Design review of a minibinder against YfaE

A phenylalanine in a surface loop is the most distinctive residue of this site on YfaE, a class I ribonucleotide reductase maintenance protein from an unclassified Pseudoalteromonas. All structures and outcomes described here are computational predictions, and none has been tested in the laboratory.

Target sequence: MINIITSSKQHHSVKSKGTILESLEQGSVIHKSQCRAGICGYCKCKLKSGSVAYVTEPLGFMSSGEILPCISIANGNIEIES

Starting binder, 82 residues: GPDGMSKKELVKYIKKILKKIVKEYNKKPKNKKKVDKFLENYAKDLMRRLKKGRSPSEIVAKIIAAFKASLKYDEEFRKILN

Structure prediction before any mutation:
Amino acid sequence: MINIITSSKQHHSVKSKGTILESLEQGSVIHKSQCRAGICGYCKCKLKSGSVAYVTEPLGFMSSGEILPCISIANGNIEIES
Amino acid sequence: GPDGMSKKELVKYIKKILKKIVKEYNKKPKNKKKVDKFLENYAKDLMRRLKKGRSPSEIVAKIIAAFKASLKYDEEFRKILN
Repeated sequence: MINIITSSKQHHSVKSKGTILESLEQGSVIHKSQCRAGICGYCKCKLKSGSVAYVTEPLGFMSSGEILPCISIANGNIEIES
Repeated sequence: GPDGMSKKELVKYIKKILKKIVKEYNKKPKNKKKVDKFLENYAKDLMRRLKKGRSPSEIVAKIIAAFKASLKYDEEFRKILN
């Protein structure tokens, strides 16, 4: 399960299927994206709990605690801020 | 070409290319030394993120592509280079 906390403090949960971005899309949670290849950083968001695995090298610019949903897969249950 | 370069030579080569891109983006950066140091660290960091076994030419291409994509879509990234 991917748990999402929005800036307005609303909570959503979606099933993990494919990348985190794909999981959000399949669960009808809108999330920003552009390159979908992990290089532009546009999709980046904070990982509040849990861990992720990358399907390719994440080259987008990120601060500490950030992930790239477009190329990451949830390791079990995670929580992200969208 | 970049094939046959040492790691140190490759960092310098990449940094030279990135400096040209920054000049086209911002001809008068507020802090030239800060930008110069950022570009050096950026090249080193992305070289570490890229898996071993990639050719120097492939490494250069991926880093340049990531830099251009970040510059285009990532406002935080652009602020560092202003």

That phenylalanine, target F61, meets binder F38 from helix 2 and E76, F77 and I80 from helix 4. Nearby, target L59 lies against binder L46, R49, L50 and A66, while target I39 and C40 face helix 3. Binder R54 forms a salt bridge with target E57, as binder D74 and E76 do with target K44. Every swap is in the binder. Each mutant is built on and compared with the template, meaning the best design so far.

1. R49K+A66G ranks far worse than the starting design. In the template, R49 on helix 2 hydrogen-bonds to the backbone of target P58 and G60, and A66 on helix 3 rests against target I39 and L59. The mutant cannot be placed reliably on the target. Lysine lacks arginine's spread of hydrogen-bond donors and glycine can loosen a helix, so either swap could be responsible.

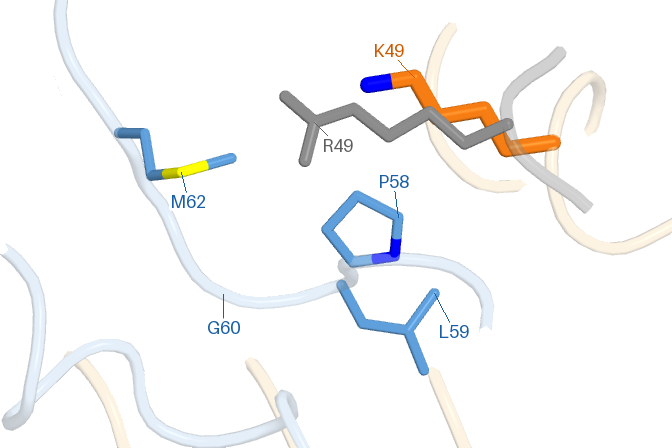
The R49K swap, with the old side chain in gray, the new one in orange, and target P58, L59, G60 and M62 in blue. Here and below, any dashes link polar atoms that lie close in one sampled model; the text counts only contacts that most of the models share.

2. With Y42V+A65W, the modelled interface deteriorates sharply. Binder Y42 on helix 2 only grazes target L59, and A65 on helix 3 only grazes target I39, yet the mutant has no dependable binding arrangement. Such light contacts explain little, although tryptophan may be too large for the space around an alanine.

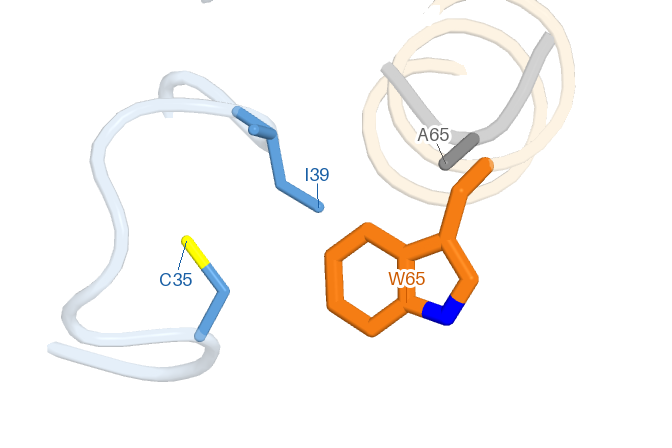
A65W, overlaid on the template's pose, with target C35 and I39.

3. L50Q+E76Y is computed to be unfavorable. Loop residue L50 sits against target E57 and L59, whereas glutamine hardly reaches L59. On helix 4, tyrosine keeps E76's contact with target F61 but gives up the salt bridge to K44 and the hydrogen bond to S63. Binder K51 trades its backbone hydrogen bond to target E57 for a salt bridge, which apparently does not make up for these losses.

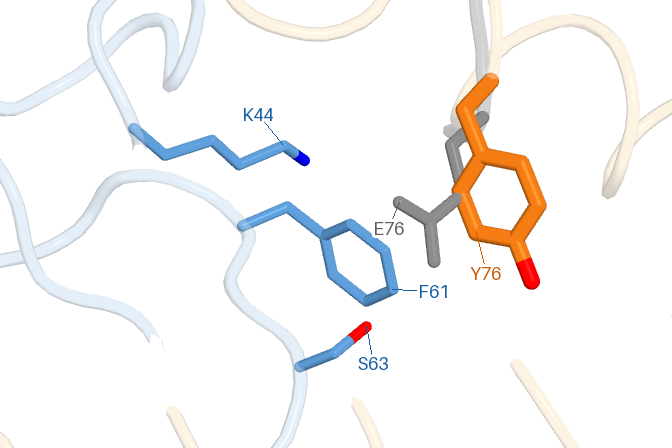
E76Y with target K44, F61 and S63.

4. R49K+S70H is predicted to diminish binding greatly. Both original residues hydrogen-bond to the target's main chain, R49 at P58 and G60, and S70, on helix 3, at I39. No trustworthy complex emerges after the swaps. Histidine may crowd a spot suited to a small hydroxyl, but its effect cannot be separated from that of the lysine.

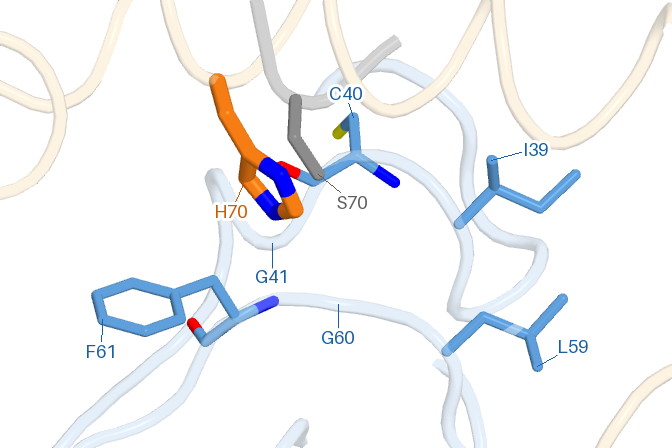
S70H among target I39, C40, G41, L59, G60 and F61.

5. With K19L+L50I, the modelled interface improves, and this mutant becomes the template. Position 19 on helix 1 has no lasting contact with the target before or after. I50 keeps leucine's contacts with target E57 and L59. Elsewhere, binder K62 gains a salt bridge to target E57, and binder K51 stops packing against it. The β-branched isoleucine may settle the loop in a way that admits K62, though neither swap is tested alone.

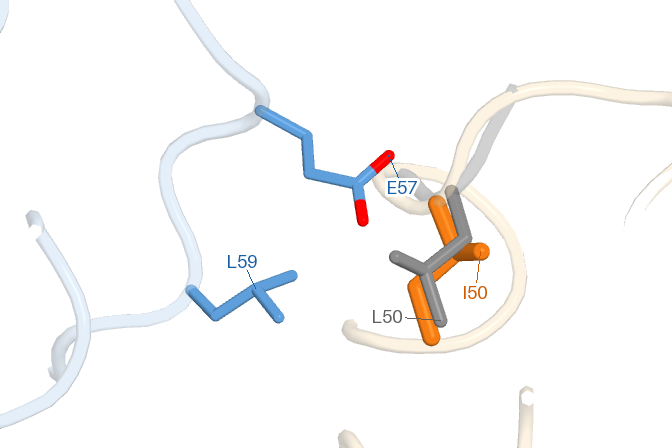
L50I beside target E57 and L59.

6. The modelled interaction gets much weaker with R49Y+D74M. The swaps remove the arginine that bonds to the backbone of target P58 and G60, along with the loop aspartate that pairs with target K44. The mutant's position is too uncertain to read new contacts from. Losing polar anchors on separate parts of the site is a plausible cause.

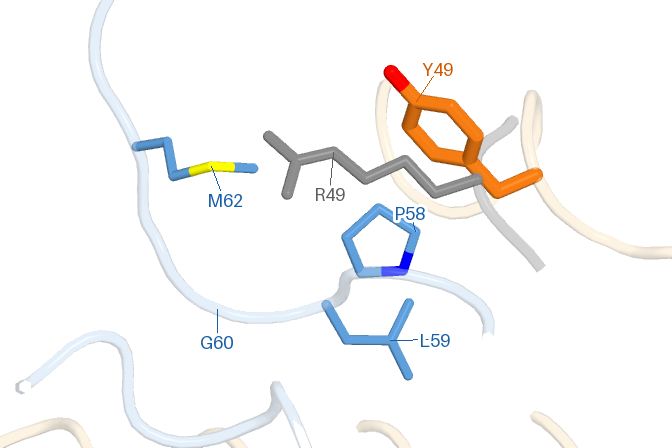
R49Y, overlaid on the template's pose, with target P58, L59, G60 and M62.

7. R54K+E76M ranks worse. Loop residue R54 loses its salt bridge to target E57, and E76 its links to target K44 and S63, with neither replacement making a stable contact. Binder I50 also comes away from target E57. Lysine retains the positive charge, which suggests that arginine's reach or shape matters for the pairing at position 54.

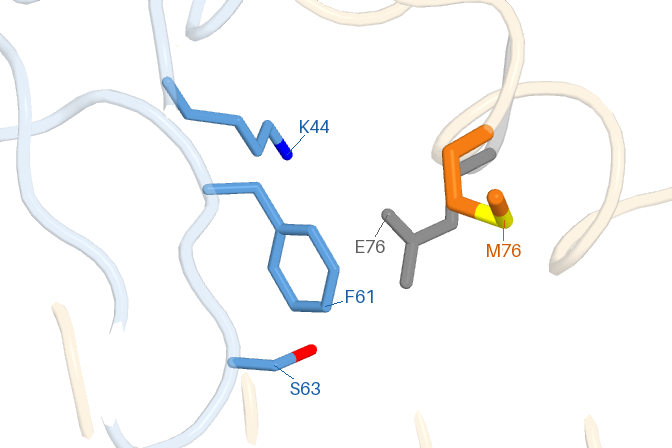
E76M with target K44, F61 and S63.

8. K62H+E76F is computed to be strongly unfavorable. In the template, K62 on helix 3 pairs with target E57, and E76 with target K44. The mutant finds no convincing placement, perhaps because a mostly neutral histidine and a phenylalanine cannot sustain those salt bridges. Any relief from removing the acid near target E66 seems to be outweighed.

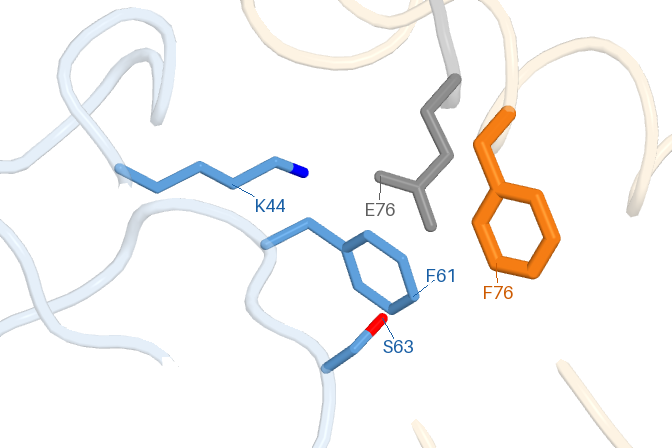
E76F next to target K44, F61 and S63.

9. E75P+F77V is predicted to boost binding, and both swaps pass into the template. At the start of helix 4, E75 has no steady partner, whereas proline lies against target Y42. The smaller V77 still touches target F61, which the binder's own Y42 now reaches too, and S70 adds a hydrogen bond to the backbone of target C40. In exchange, Y73 leaves target Y42 and E76 loses its bond to target S63. Proline often suits a helix's first turn, and valine may let neighbors close around F61, but their contributions are not separated.

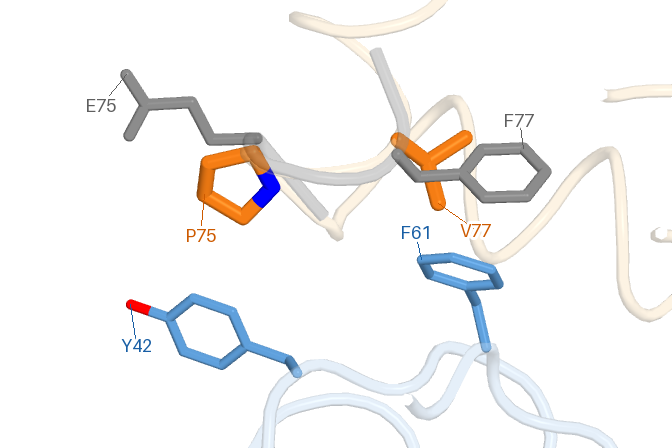
E75P and F77V with target Y42 and F61.

10. R49G+R54M ranks far below the new template. The arginines supply hydrogen bonds to the backbone of target P58 and G60 and a salt bridge to target E57, and neither new side chain can do the same. No reliable complex is predicted, probably because the grip on this target loop is undermined. Glycine may also destabilize helix 2.

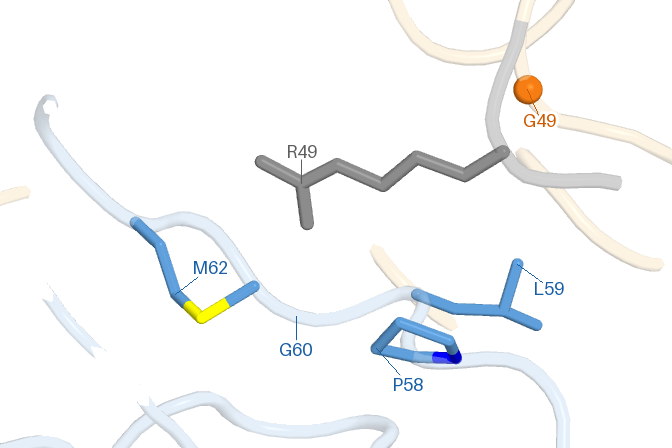
R49G with target P58, L59, G60 and M62.

11. The modelled interface deteriorates severely with L46A+S70R. L46 on helix 2 covers target L59 in the template, and S70 bonds to the backbone of target I39 and C40. The mutant's docking is unresolved, so the cause is conjecture: alanine may leave a gap at one spot while arginine overfills the other.

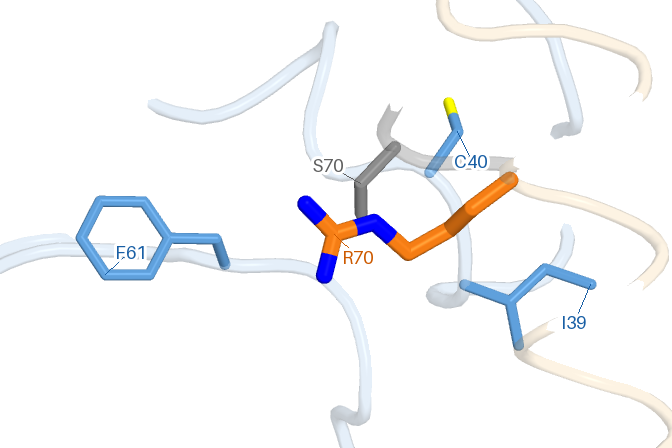
S70R near target I39, C40 and F61.

12. R49K+R54Y makes the modelled interaction weaker. K49 merely brushes target E57, P58, L59 and M62, without arginine's hydrogen bonds to the backbone. Y54 skims target E57 in place of a salt bridge, while binder K51 regains its packing there. Positive charge alone does not appear to reproduce what R49 does.

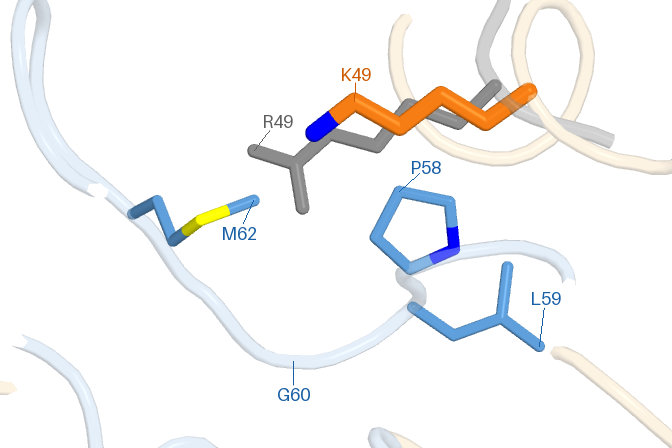
R49K alongside target P58, L59, G60 and M62.

13. For L46A+V77A, the prediction is greatly diminished binding. A46 scarcely reaches target L59, and A77 loses valine's contact with target F61. Other contacts appear: binder Y42 bonds to the backbone of target L59, and binder R49 and K51 lean on target P58 and E57, respectively. These seem a poor substitute for hydrophobic cover over L59 and F61.

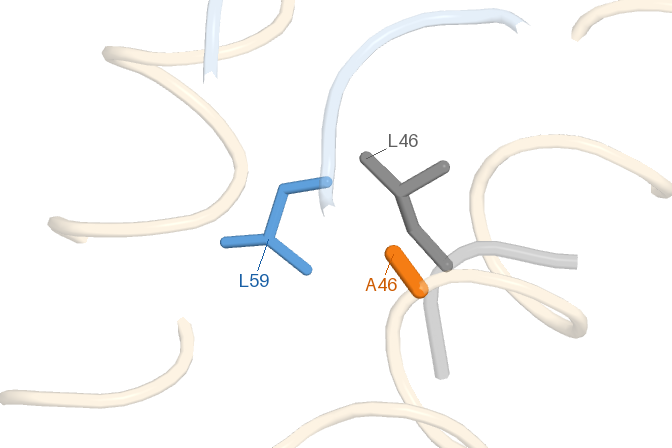
L46A facing target L59.

14. L46I+D74Y ranks much worse. The template has L46 against target L59 and D74 paired with target K44, while the mutant has no well-defined place on the target. Tyrosine cannot keep the salt bridge, and isoleucine's branching may fit helix 2 less well, so even the conservative swap remains under suspicion.

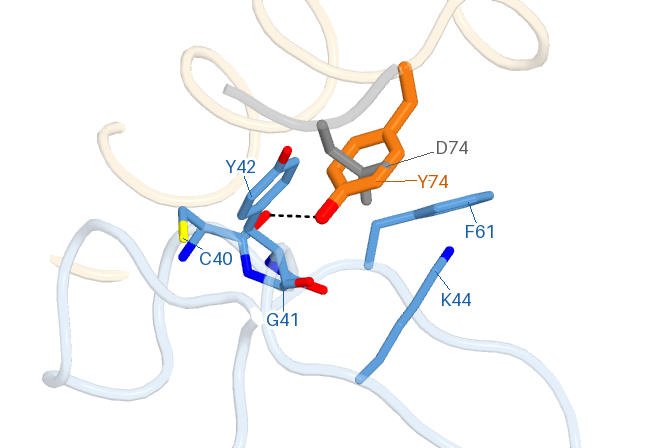
D74Y with target C40, G41, Y42, K44 and F61.

15. R49A+A69P is computed to be highly unfavorable. Alanine cannot make R49's hydrogen bonds to the target backbone, and proline enters helix 3 just where A69 nestles against target I39 and C40. The resulting complex is too uncertain to interpret. Unlike the proline that opens helix 4, this one probably interrupts the helix's own hydrogen bonding.

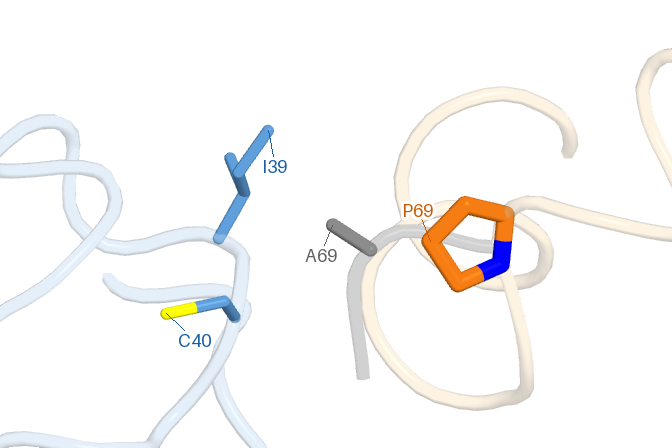
A69P, overlaid on the template's pose, with target I39 and C40.

16. With I50M+S70N, the modelled interaction gets far weaker. M50 holds on to target L59 but not E57. N70 touches target C40 and bonds to the backbone of target F61, replacing serine's bonds to I39 and C40. Binder P75 leaves target Y42, although R49 and K51 gain packing on target P58 and E57. The longer polar side chain at position 70 may shift how the binder sits.

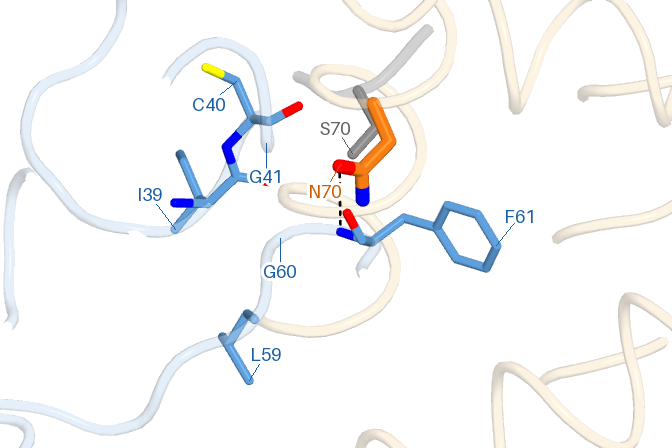
S70N among target I39, C40, G41, L59, G60 and F61.

17. R54E+Y73N is predicted to diminish binding substantially. E54 puts a negative charge beside target E57, where arginine offers a salt bridge. In the loop after helix 3, N73 retains tyrosine's contacts with target Q34 and C40. Charge repulsion is the more visible explanation, though losing the aromatic ring may also count.

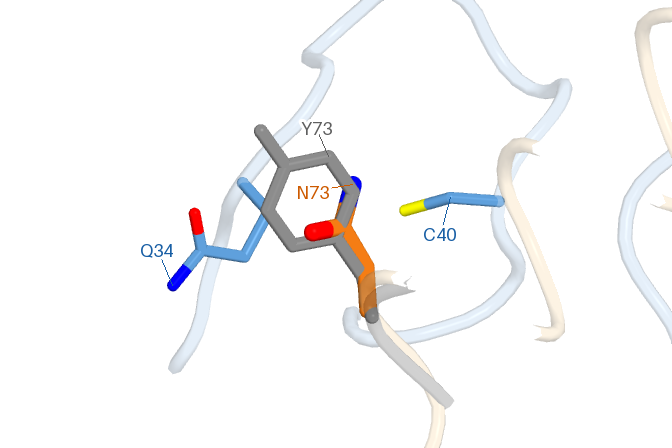
Y73N beside target Q34 and C40.

18. L46F+S70A causes the modelled interface to deteriorate markedly. F46 still lies on target L59, and R49 adds packing against target P58 and L59. A70, however, makes only glancing contact with target C40 and has no hydroxyl for serine's hydrogen bonds. That loss is a likely cause, but the bulkier ring at position 46 may share the blame.

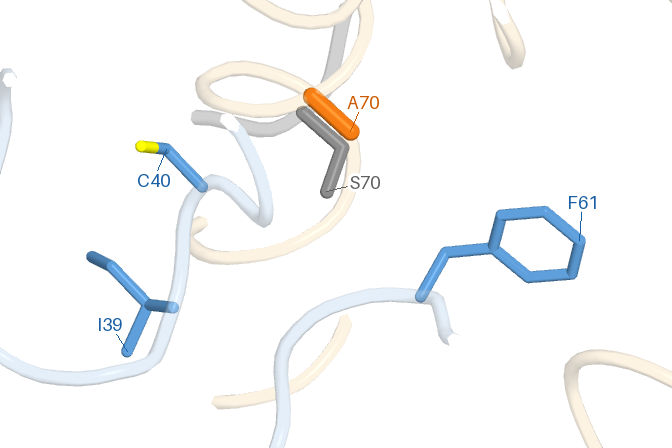
S70A with target I39, C40 and F61.

19. R49I+V77I ranks worse than the template. I49 rests on target P58 without arginine's hydrogen bonds to the backbone. I77, though larger than valine, is only marginally in touch with target F61, and binder Y42 loses its contact with that ring as well. Fit seems to matter more than added hydrophobicity at these positions.

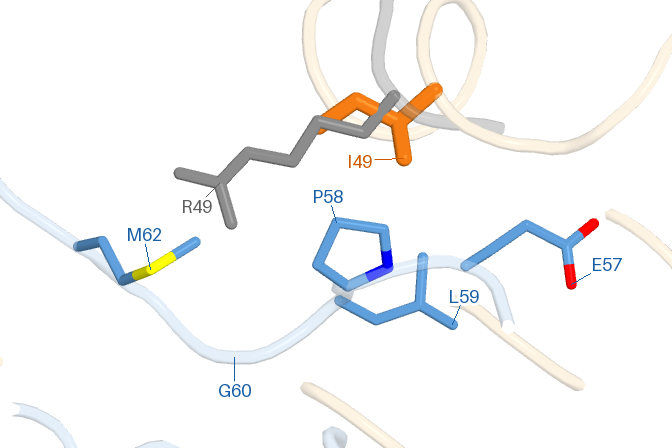
R49I with target E57, P58, L59, G60 and M62.

The best design overall is mutant 9, which carries K19L+L50I+E75P+F77V. It ranks far better than the starting binder, and its interface is predicted with confidence.

Final binder: GPDGMSKKELVKYIKKILLKIVKEYNKKPKNKKKVDKFLENYAKDLMRRIKKGRSPSEIVAKIIAAFKASLKYDPEVRKILN

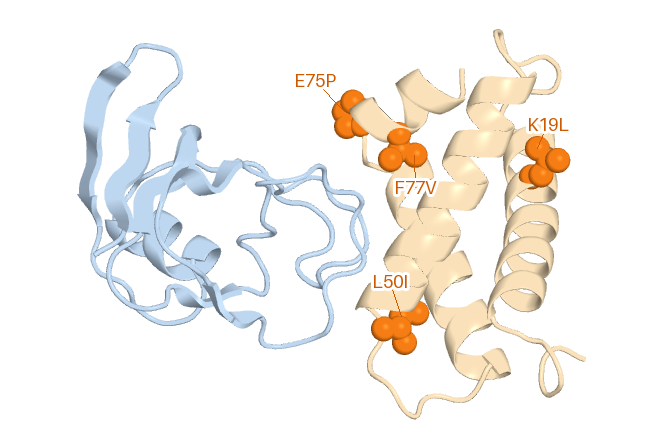
The whole final complex, with the target in pale blue, the binder in pale orange, and the side chains that differ from the start as orange spheres.

Against this target, the predictions favor closely fitted hydrophobic cover over L59 and F61, surrounded by specific polar contacts. Because the swaps come in pairs, the preference at any one position is an inference. Target L59 is best served by leucine at binder position 46 and isoleucine at 50. Target F61 is enclosed by binder F38, Y42, E76, V77 and I80, and mutants that replace V77 with either alanine or isoleucine rank worse. On the neighboring target loop, the favored design has a small A69 against I39 and C40, Y73 against Q34 and C40, and P75 against target Y42.

Among the polar contacts, the predictions favor arginine at 49, bonding to the backbone of target P58 and G60, and serine at 70, bonding to that of target I39 and C40. Every mutant that changes either one ranks worse, including those with lysine at 49. They also favor complementary charges, with binder R54 and K62 around target E57, and binder D74 and E76 around target K44.

The changes to avoid, on these predictions, are removing or reversing those charges, trimming the hydrophobic contacts to alanine, adding bulk at positions 65 or 70, and putting glycine or proline into the face of helix 3 that meets the target.